The target is a putative bacterial toxin-antitoxin system toxin component of the PIN family.

Target sequence: MTRSVPDTNIWFASIQWHGRPRRIRTLGERRLIVLITSQAILAELTHVMRDYFGYSDDEAYMWHKRIIAHTDIVHPTRWVNAVPDDPDDNKFVECALEGKAQYVISRDQDLLRLGEYEGIRMADDVEFLDILRAEGVVRHPSQGG

Starting minibinder sequence: SIIEALLIIVRFAKNAEETYEKNKEYWKRKKDPESVKEIEKAQEILKKGGTKAVEEYVEKKAQ

Here is the predicted structure of the unmutated complex.
Amino acid sequence: MTRSVPDTNIWFASIQWHGRPRRIRTLGERRLIVLITSQAILAELTHVMRDYFGYSDDEAYMWHKRIIAHTDIVHPTRWVNAVPDDPDDNKFVECALEGKAQYVISRDQDLLRLGEYEGIRMADDVEFLDILRAEGVVRHPSQGG
Amino acid sequence: SIIEALLIIVRFAKNAEETYEKNKEYWKRKKDPESVKEIEKAQEILKKGGTKAVEEYVEKKAQ
């Protein structure tokens, strides 16, 4: 099964809005793909939810538990400087290395410009779903959505 | 920072203007006028140049 690491903003968008990020999270909940995350990514997600979008502590905790229940949690042991222009983004690559992910899913241009790091491909949500359609994990949009 | 929220909204929200307005109300309740000012600037740029203009502005501000 395809293994991937959503960045923090993909996780947040999957919670807040209908769209491609939510479809990706739902595929992980259905065990059609393996989503991977770390405590560092979950901590950043909780911070975004509570401090910038006004989620209550109870709502943030409920989402934390839901994500953990359907996502492989890894504890990176190797630290890299894959994104020197934005070191805060290194945690996604570190998570992917530990989790043996094939993809990091992000719209961040610093990550997307990286392209590939040690066999891990950087892809946005559009490209990632196109990859899954080509693998037969999701049906093509022309088949009635 | 508020810059991260501005970027998430413009990239992912179904209706960026409506979402900026709701988020502005959140920051008003927190009594954070600097965050309100940043959202109002993003709303002005959105009105004049659309989502691409806001995204470019916010990306530059994040540097």

Every structure and every effect on binding that follows is computed by a model rather than measured.

## Variant 1: positions 9 and 13

We begin with Ile9Phe/Ala13Ile, which scores far below the starting design. Originally, binder Ile9 in the first helix rests against target Phe53, and Ala13 in the following loop meets target Trp17. Both mutations add bulk, so crowding is plausible, but the variant cannot be placed reliably on the target.

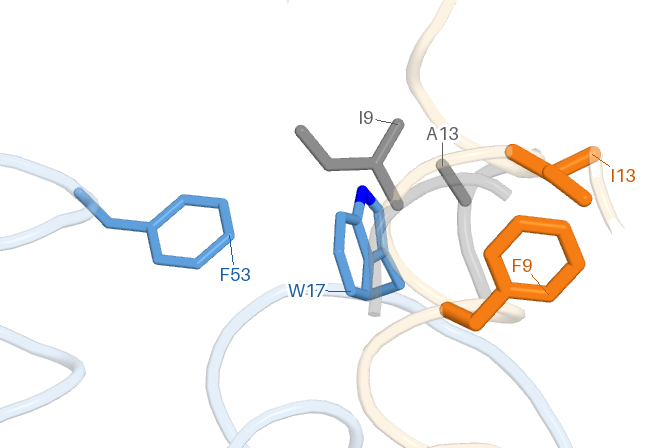
Ile9Phe/Ala13Ile laid onto the earlier pose, with old side chains in gray, new ones in orange, and target Trp17 and Phe53 in blue. Dashes in these pictures mark polar contacts in a single prediction; the discussion ignores those that don't recur across predictions.

## Variant 2: position 23

With Asn23Gln, in the second helix, predicted affinity rises. Both amides hydrogen-bond to the backbone of target Tyr52, but glutamine is one carbon longer, which may let the helices settle more comfortably. Meanwhile, binder Ile9 gains contact with target Trp17, and binder Ile8 leaves target Phe53. This becomes our working design.

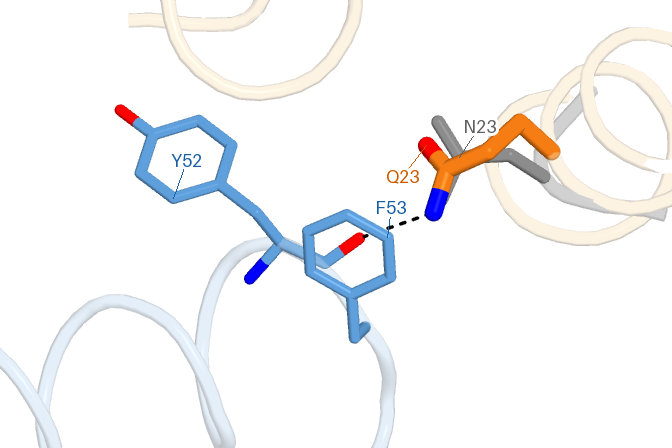
Asn23Gln beside target Tyr52 and Phe53.

## Variant 3: positions 19 and 52

Thr19Gln/Lys52Glu is predicted to strengthen binding. In the binder's second helix, Thr19 only grazes target Trp17, whereas the longer glutamine lies against it. Binder position 52, in the fourth helix, has no lasting target contact with either charge. The tryptophan contact is a tempting explanation, but we cannot separate the two mutations. We carry both forward.

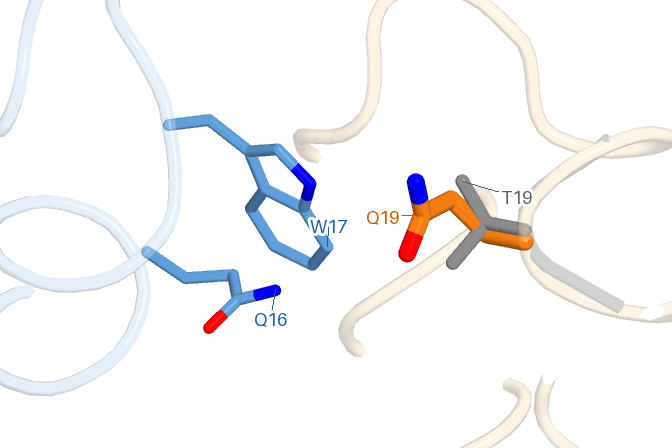
Thr19Gln near target Gln16 and Trp17.

## Variant 4: positions 4 and 9

Next comes Glu4Lys/Ile9Met, and the modelled interaction gets much weaker. Binder Glu4, in the first helix, sits near the like-charged target Glu44. Lysine forms a salt bridge there and touches target Val48, while Met9 keeps isoleucine's contacts with target Trp17 and Phe53. These attractive-looking contacts do not explain the loss, although methionine's flexibility could carry a cost.

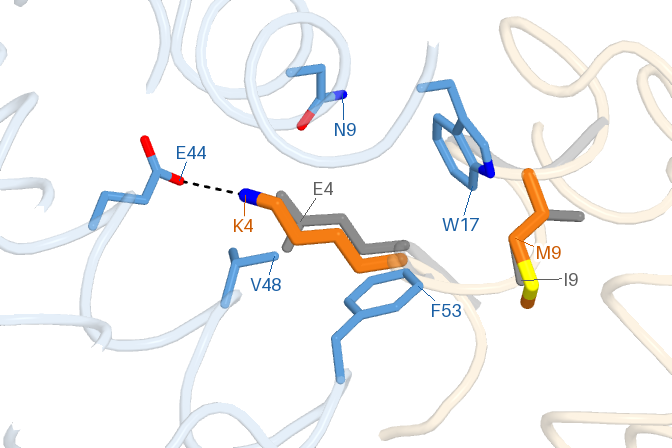
Glu4Lys/Ile9Met with target Trp17, Glu44, Val48 and Phe53.

## Variant 5: positions 4 and 9 again

Glu4Thr/Ile9Leu scores far below the working design. Threonine removes the charge beside target Glu44 but only brushes target Asn9 and Val48, and leucine still meets target Trp17 and Phe53. Among other shifts, binder Gln19 loses target Trp17, and binder Glu59 approaches the like-charged target Asp108. Notice that both variants replacing Glu4 also replace Ile9, so either position could be responsible.

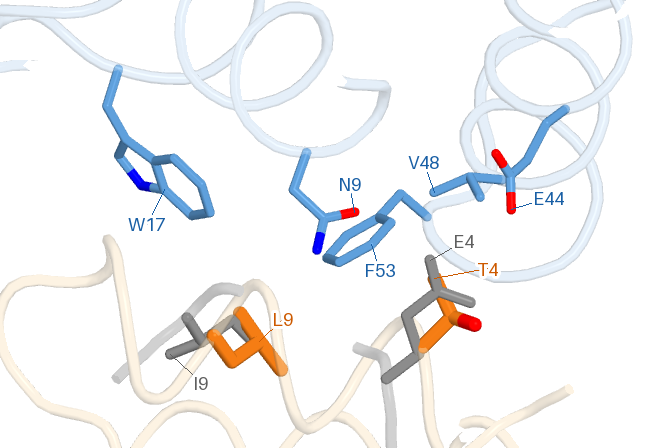
Glu4Thr/Ile9Leu with target Asn9, Trp17, Glu44, Val48 and Phe53.

## Variant 6: positions 14 and 58

Lys14Asp/Val58Leu scores above the working design. Neither position 14, in a binder loop, nor position 58, in the fourth helix, touches the target consistently before or after. An effect on the binder's fold or overall charge is possible, but the contacts offer no explanation. Both mutations join the working design.

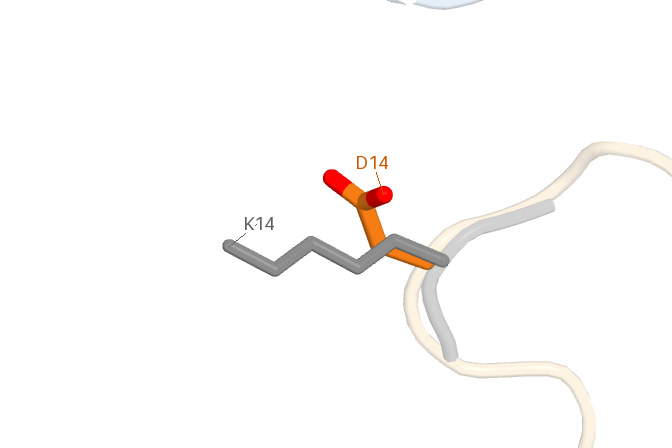
Lys14Asp, with no target residue close enough to draw.

## Variant 7: position 5

With Ala5Lys, predicted affinity falls sharply. This small alanine in the first helix nestles against target Tyr52 and Phe53. Lysine keeps both contacts and adds a hydrogen bond to the Tyr52 backbone, yet binder Gln23 loses its own bond there. Binder Gln19 and Arg11 also lose their packing with target Trp17 and Arg107, respectively. The long side chain seems to fit at the expense of other contacts.

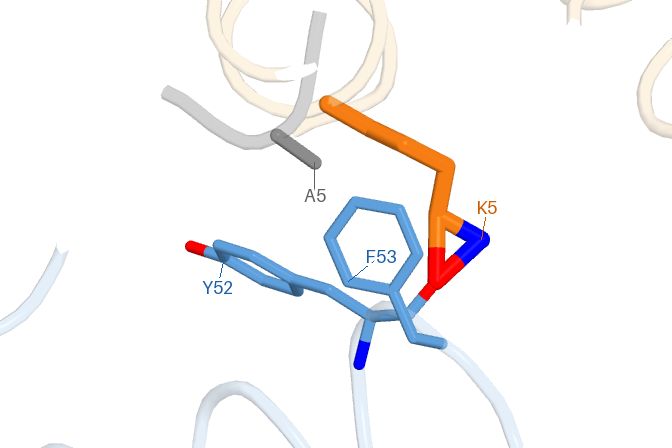
Ala5Lys against target Tyr52 and Phe53.

## Variant 8: positions 1 and 19

Ser1Glu/Gln19Leu is predicted to weaken binding greatly. The binder's first residue still bonds through its backbone to target Tyr52, and Leu19, like glutamine, leans on target Trp17. The losses appear at binder Tyr26, which gives up its hydrogen bond to the target's Asp51 backbone and its contacts with Tyr52 and Gly54. Either mutation might be shifting how the binder sits.

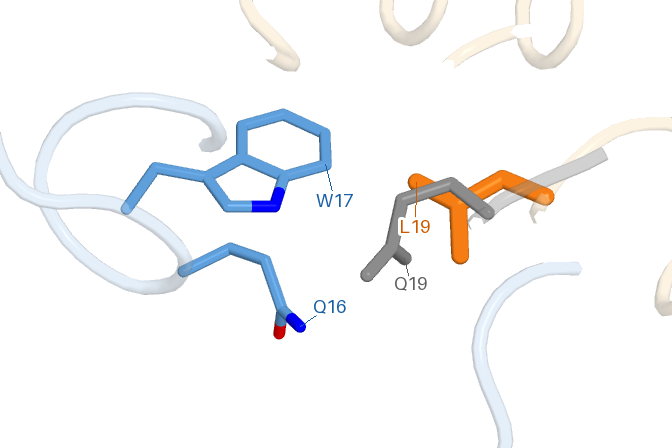
Gln19Leu near target Gln16 and Trp17.

## Variant 9: positions 19 and 26

For Gln19Leu/Tyr26Leu, the modelled interaction gets weaker. Leu19 again preserves contact with target Trp17. In the second helix, however, Leu26 merely skims target Tyr52, where tyrosine lay against Tyr52 and Gly54 and bonded to the Asp51 backbone. Losing the ring and hydroxyl is a plausible cost, though Leu19 may contribute too.

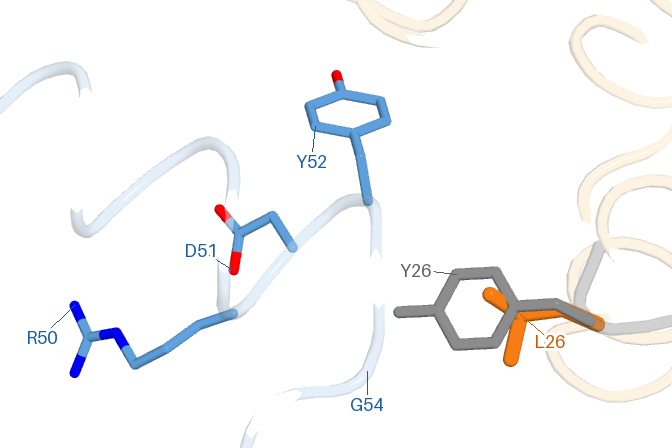
Tyr26Leu alongside target Arg50, Asp51, Tyr52 and Gly54.

## Variant 10: positions 8 and 12

Now take Ile8Tyr/Phe12Trp, which scores far below the working design. In the binder's first helix, Ile8 touches target Asn9, Trp17 and the target's own Phe12. Binder Phe12 sits among target Ile10, Ala13, Trp17, Pro21 and Arg107. Two larger side chains may overfill this region, but the prediction gives no trustworthy arrangement to inspect.

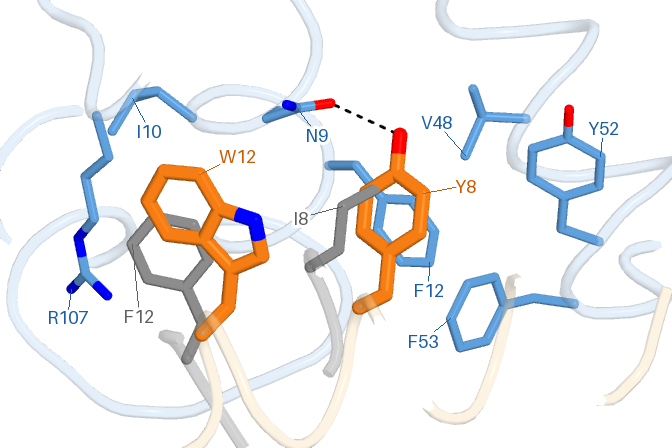
Ile8Tyr/Phe12Trp with target residues including Asn9, Ile10, Phe12 and Arg107.

## Variant 11: position 1

Ser1Gly leaves predicted affinity about the same. Serine's backbone hydrogen bond to target Tyr52 gives way to a glancing contact from glycine. That suggests the bond contributes little, perhaps because chain ends tend to be mobile. The working design keeps serine.

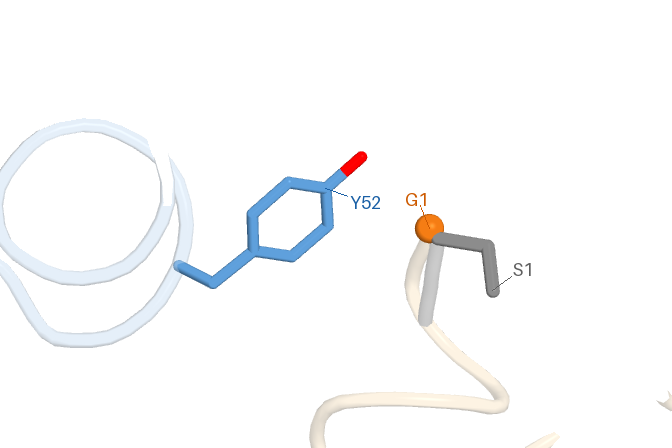
Ser1Gly next to target Tyr52.

## Variant 12: positions 9 and 12

With Ile9Gln/Phe12Glu, predicted affinity falls steeply. Binder Ile9 normally meets the rings of target Trp17 and Phe53, and binder Phe12 occupies the largely nonpolar patch around target Ile10, Ala13 and Pro21. Burying an amide and a charge there would probably be costly, since both must shed water. No dependable complex emerges, so the new contacts are unknown.

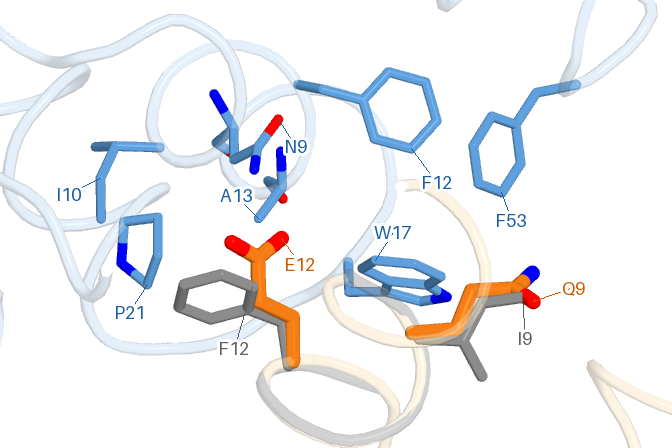
Ile9Gln/Phe12Glu laid onto the earlier pose, near target Ile10, Ala13, Trp17, Pro21 and Phe53.

## Variant 13: positions 9 and 12 again

Ile9Val/Phe12Met makes the modelled interaction much weaker. Valine retains target Trp17 and Phe53, and methionine keeps phenylalanine's partners except target Pro21. Elsewhere, binder Arg11 stops packing against target Arg107, and binder Tyr26 loses its hydrogen bond. Both replacements are hydrophobic, so size and shape appear to matter as well.

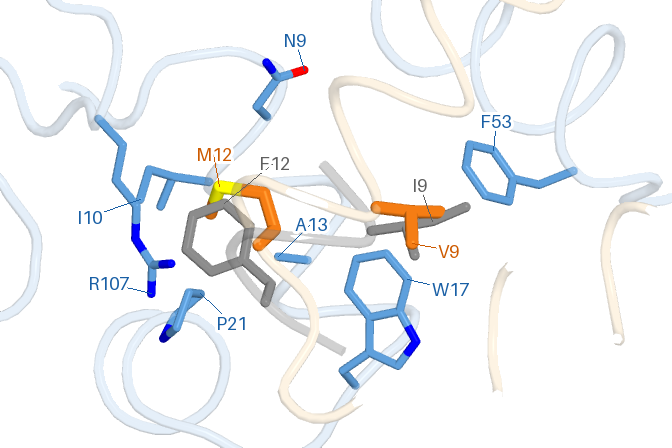
Ile9Val/Phe12Met among target Ile10, Ala13, Trp17, Pro21, Phe53 and Arg107.

## Variant 14: positions 9 and 23

Ile9Leu/Gln23Arg scores far below the working design. Locally, little changes: leucine touches target Trp17 and Phe53, and arginine maintains the bond to the target's Tyr52 backbone. But binder Ser1 and Tyr26 lose hydrogen bonds, and binder Gln19 slips off Trp17. That last loss occurs in both Ile9Leu variants, hinting that branching at position 9 affects nearby packing.

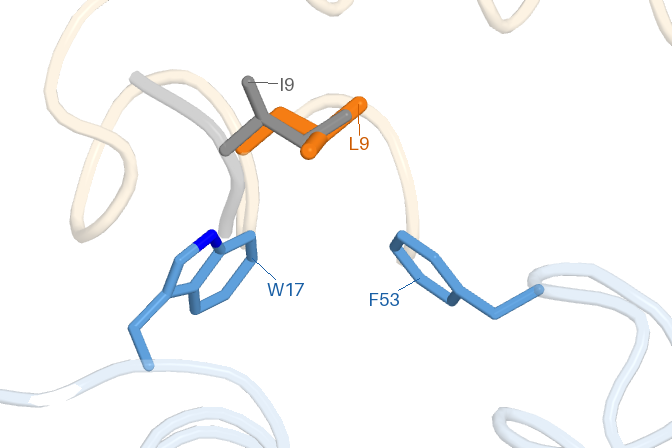
Ile9Leu with target Trp17 and Phe53.

## Variant 15: positions 27 and 46

Trp27Leu/Leu46Ala is predicted to weaken binding substantially. Binder Trp27, in the second helix, offers target Tyr52 a broad aromatic surface, while leucine manages only a faint touch on target Asp51. Binder Tyr26 also loses its hydrogen bond. Position 46, in the third helix, has no persistent target contact, but shrinking it could loosen the binder's fold.

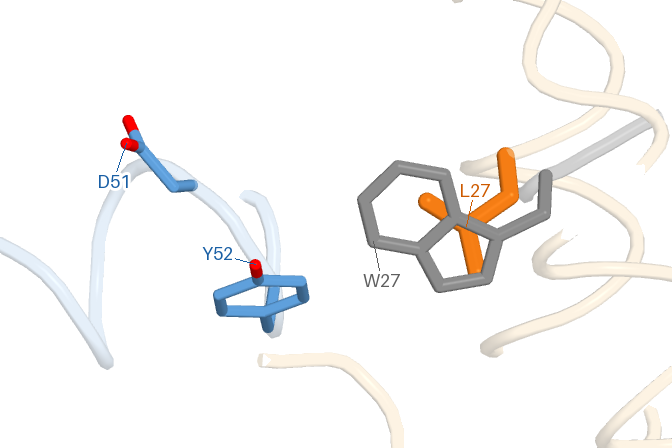
Trp27Leu beside target Asp51 and Tyr52.

## Variant 16: positions 23 and 63

With Gln23Met/Gln63Asn, predicted affinity falls. Methionine reaches target Phe53 but lacks the amide that bonds to the target's Tyr52 backbone, and binder Tyr26 loses its hold on target Asp51 and Tyr52. The binder's last residue just brushes target Asp110 either way, making position 23 the likelier cause.

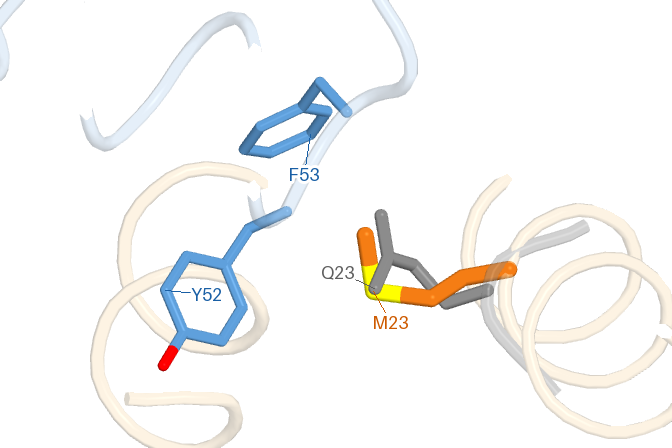
Gln23Met near target Tyr52 and Phe53.

## Variant 17: positions 5 and 12

For Ala5Tyr/Phe12Trp, the modelled interaction gets far weaker. Both positions keep their partners. Tyrosine adds target Val48, and tryptophan adds target Asn9 and a hydrogen bond to target Asp125, while binder Tyr26 loses contact with target Tyr52. The gains alone would mislead us, and the larger rings may be straining the fit.

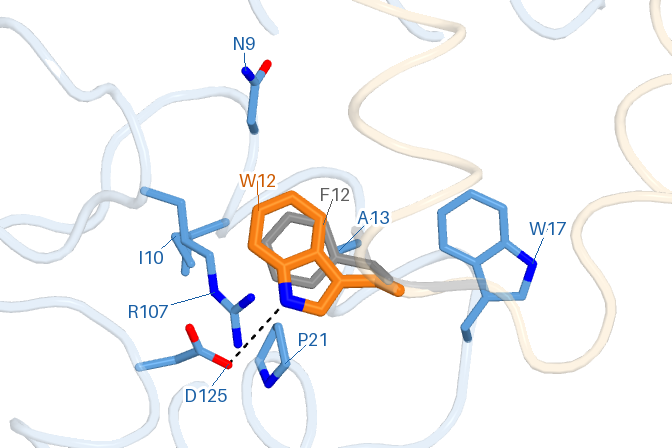
Phe12Trp among target Asn9, Ile10, Ala13, Trp17, Pro21, Arg107 and Asp125.

## What the predictions favor

The best design overall is variant 6, which carries Lys14Asp/Thr19Gln/Asn23Gln/Lys52Glu/Val58Leu and scores far above the start.

Final sequence: SIIEALLIIVRFADNAEEQYEKQKEYWKRKKDPESVKEIEKAQEILKKGGTEAVEEYLEKKAQ

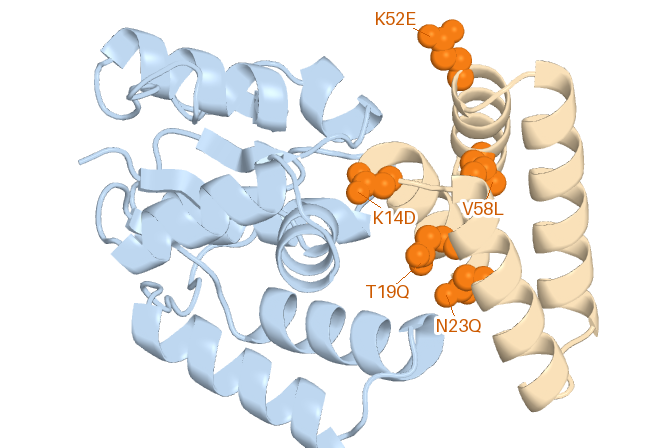
The final complex, with the target in pale blue, the binder in pale orange, and side chains that differ from the start as orange spheres.

So what does this target want? The predictions favor a closely fitted hydrophobic face against its Trp17, Tyr52 and Phe53. On the binder, that means a small alanine at 5, isoleucines at 8 and 9, alanine at 13, and phenylalanine at 12 reaching toward target Ile10 and Pro21. Binder Arg11 adds a backbone hydrogen bond to target Arg107.

On the second helix, they favor glutamine at 19 against target Trp17, glutamine at 23 bonding to the target's Tyr52 backbone, and aromatic Tyr26 and Trp27 around that same tyrosine. Away from the interface, binder Asp14, Glu52 and Leu58 accompany gains, while position 1 tolerates glycine.

Most of these preferences come from paired mutations, so the evidence is most direct for Ala5 and Gln23. With that caution, the predictions argue against enlarging, reshaping or adding polarity to the first helix's hydrophobic face, against stripping the rings from positions 26 and 27, and against gaining a new contact by disturbing those already in place.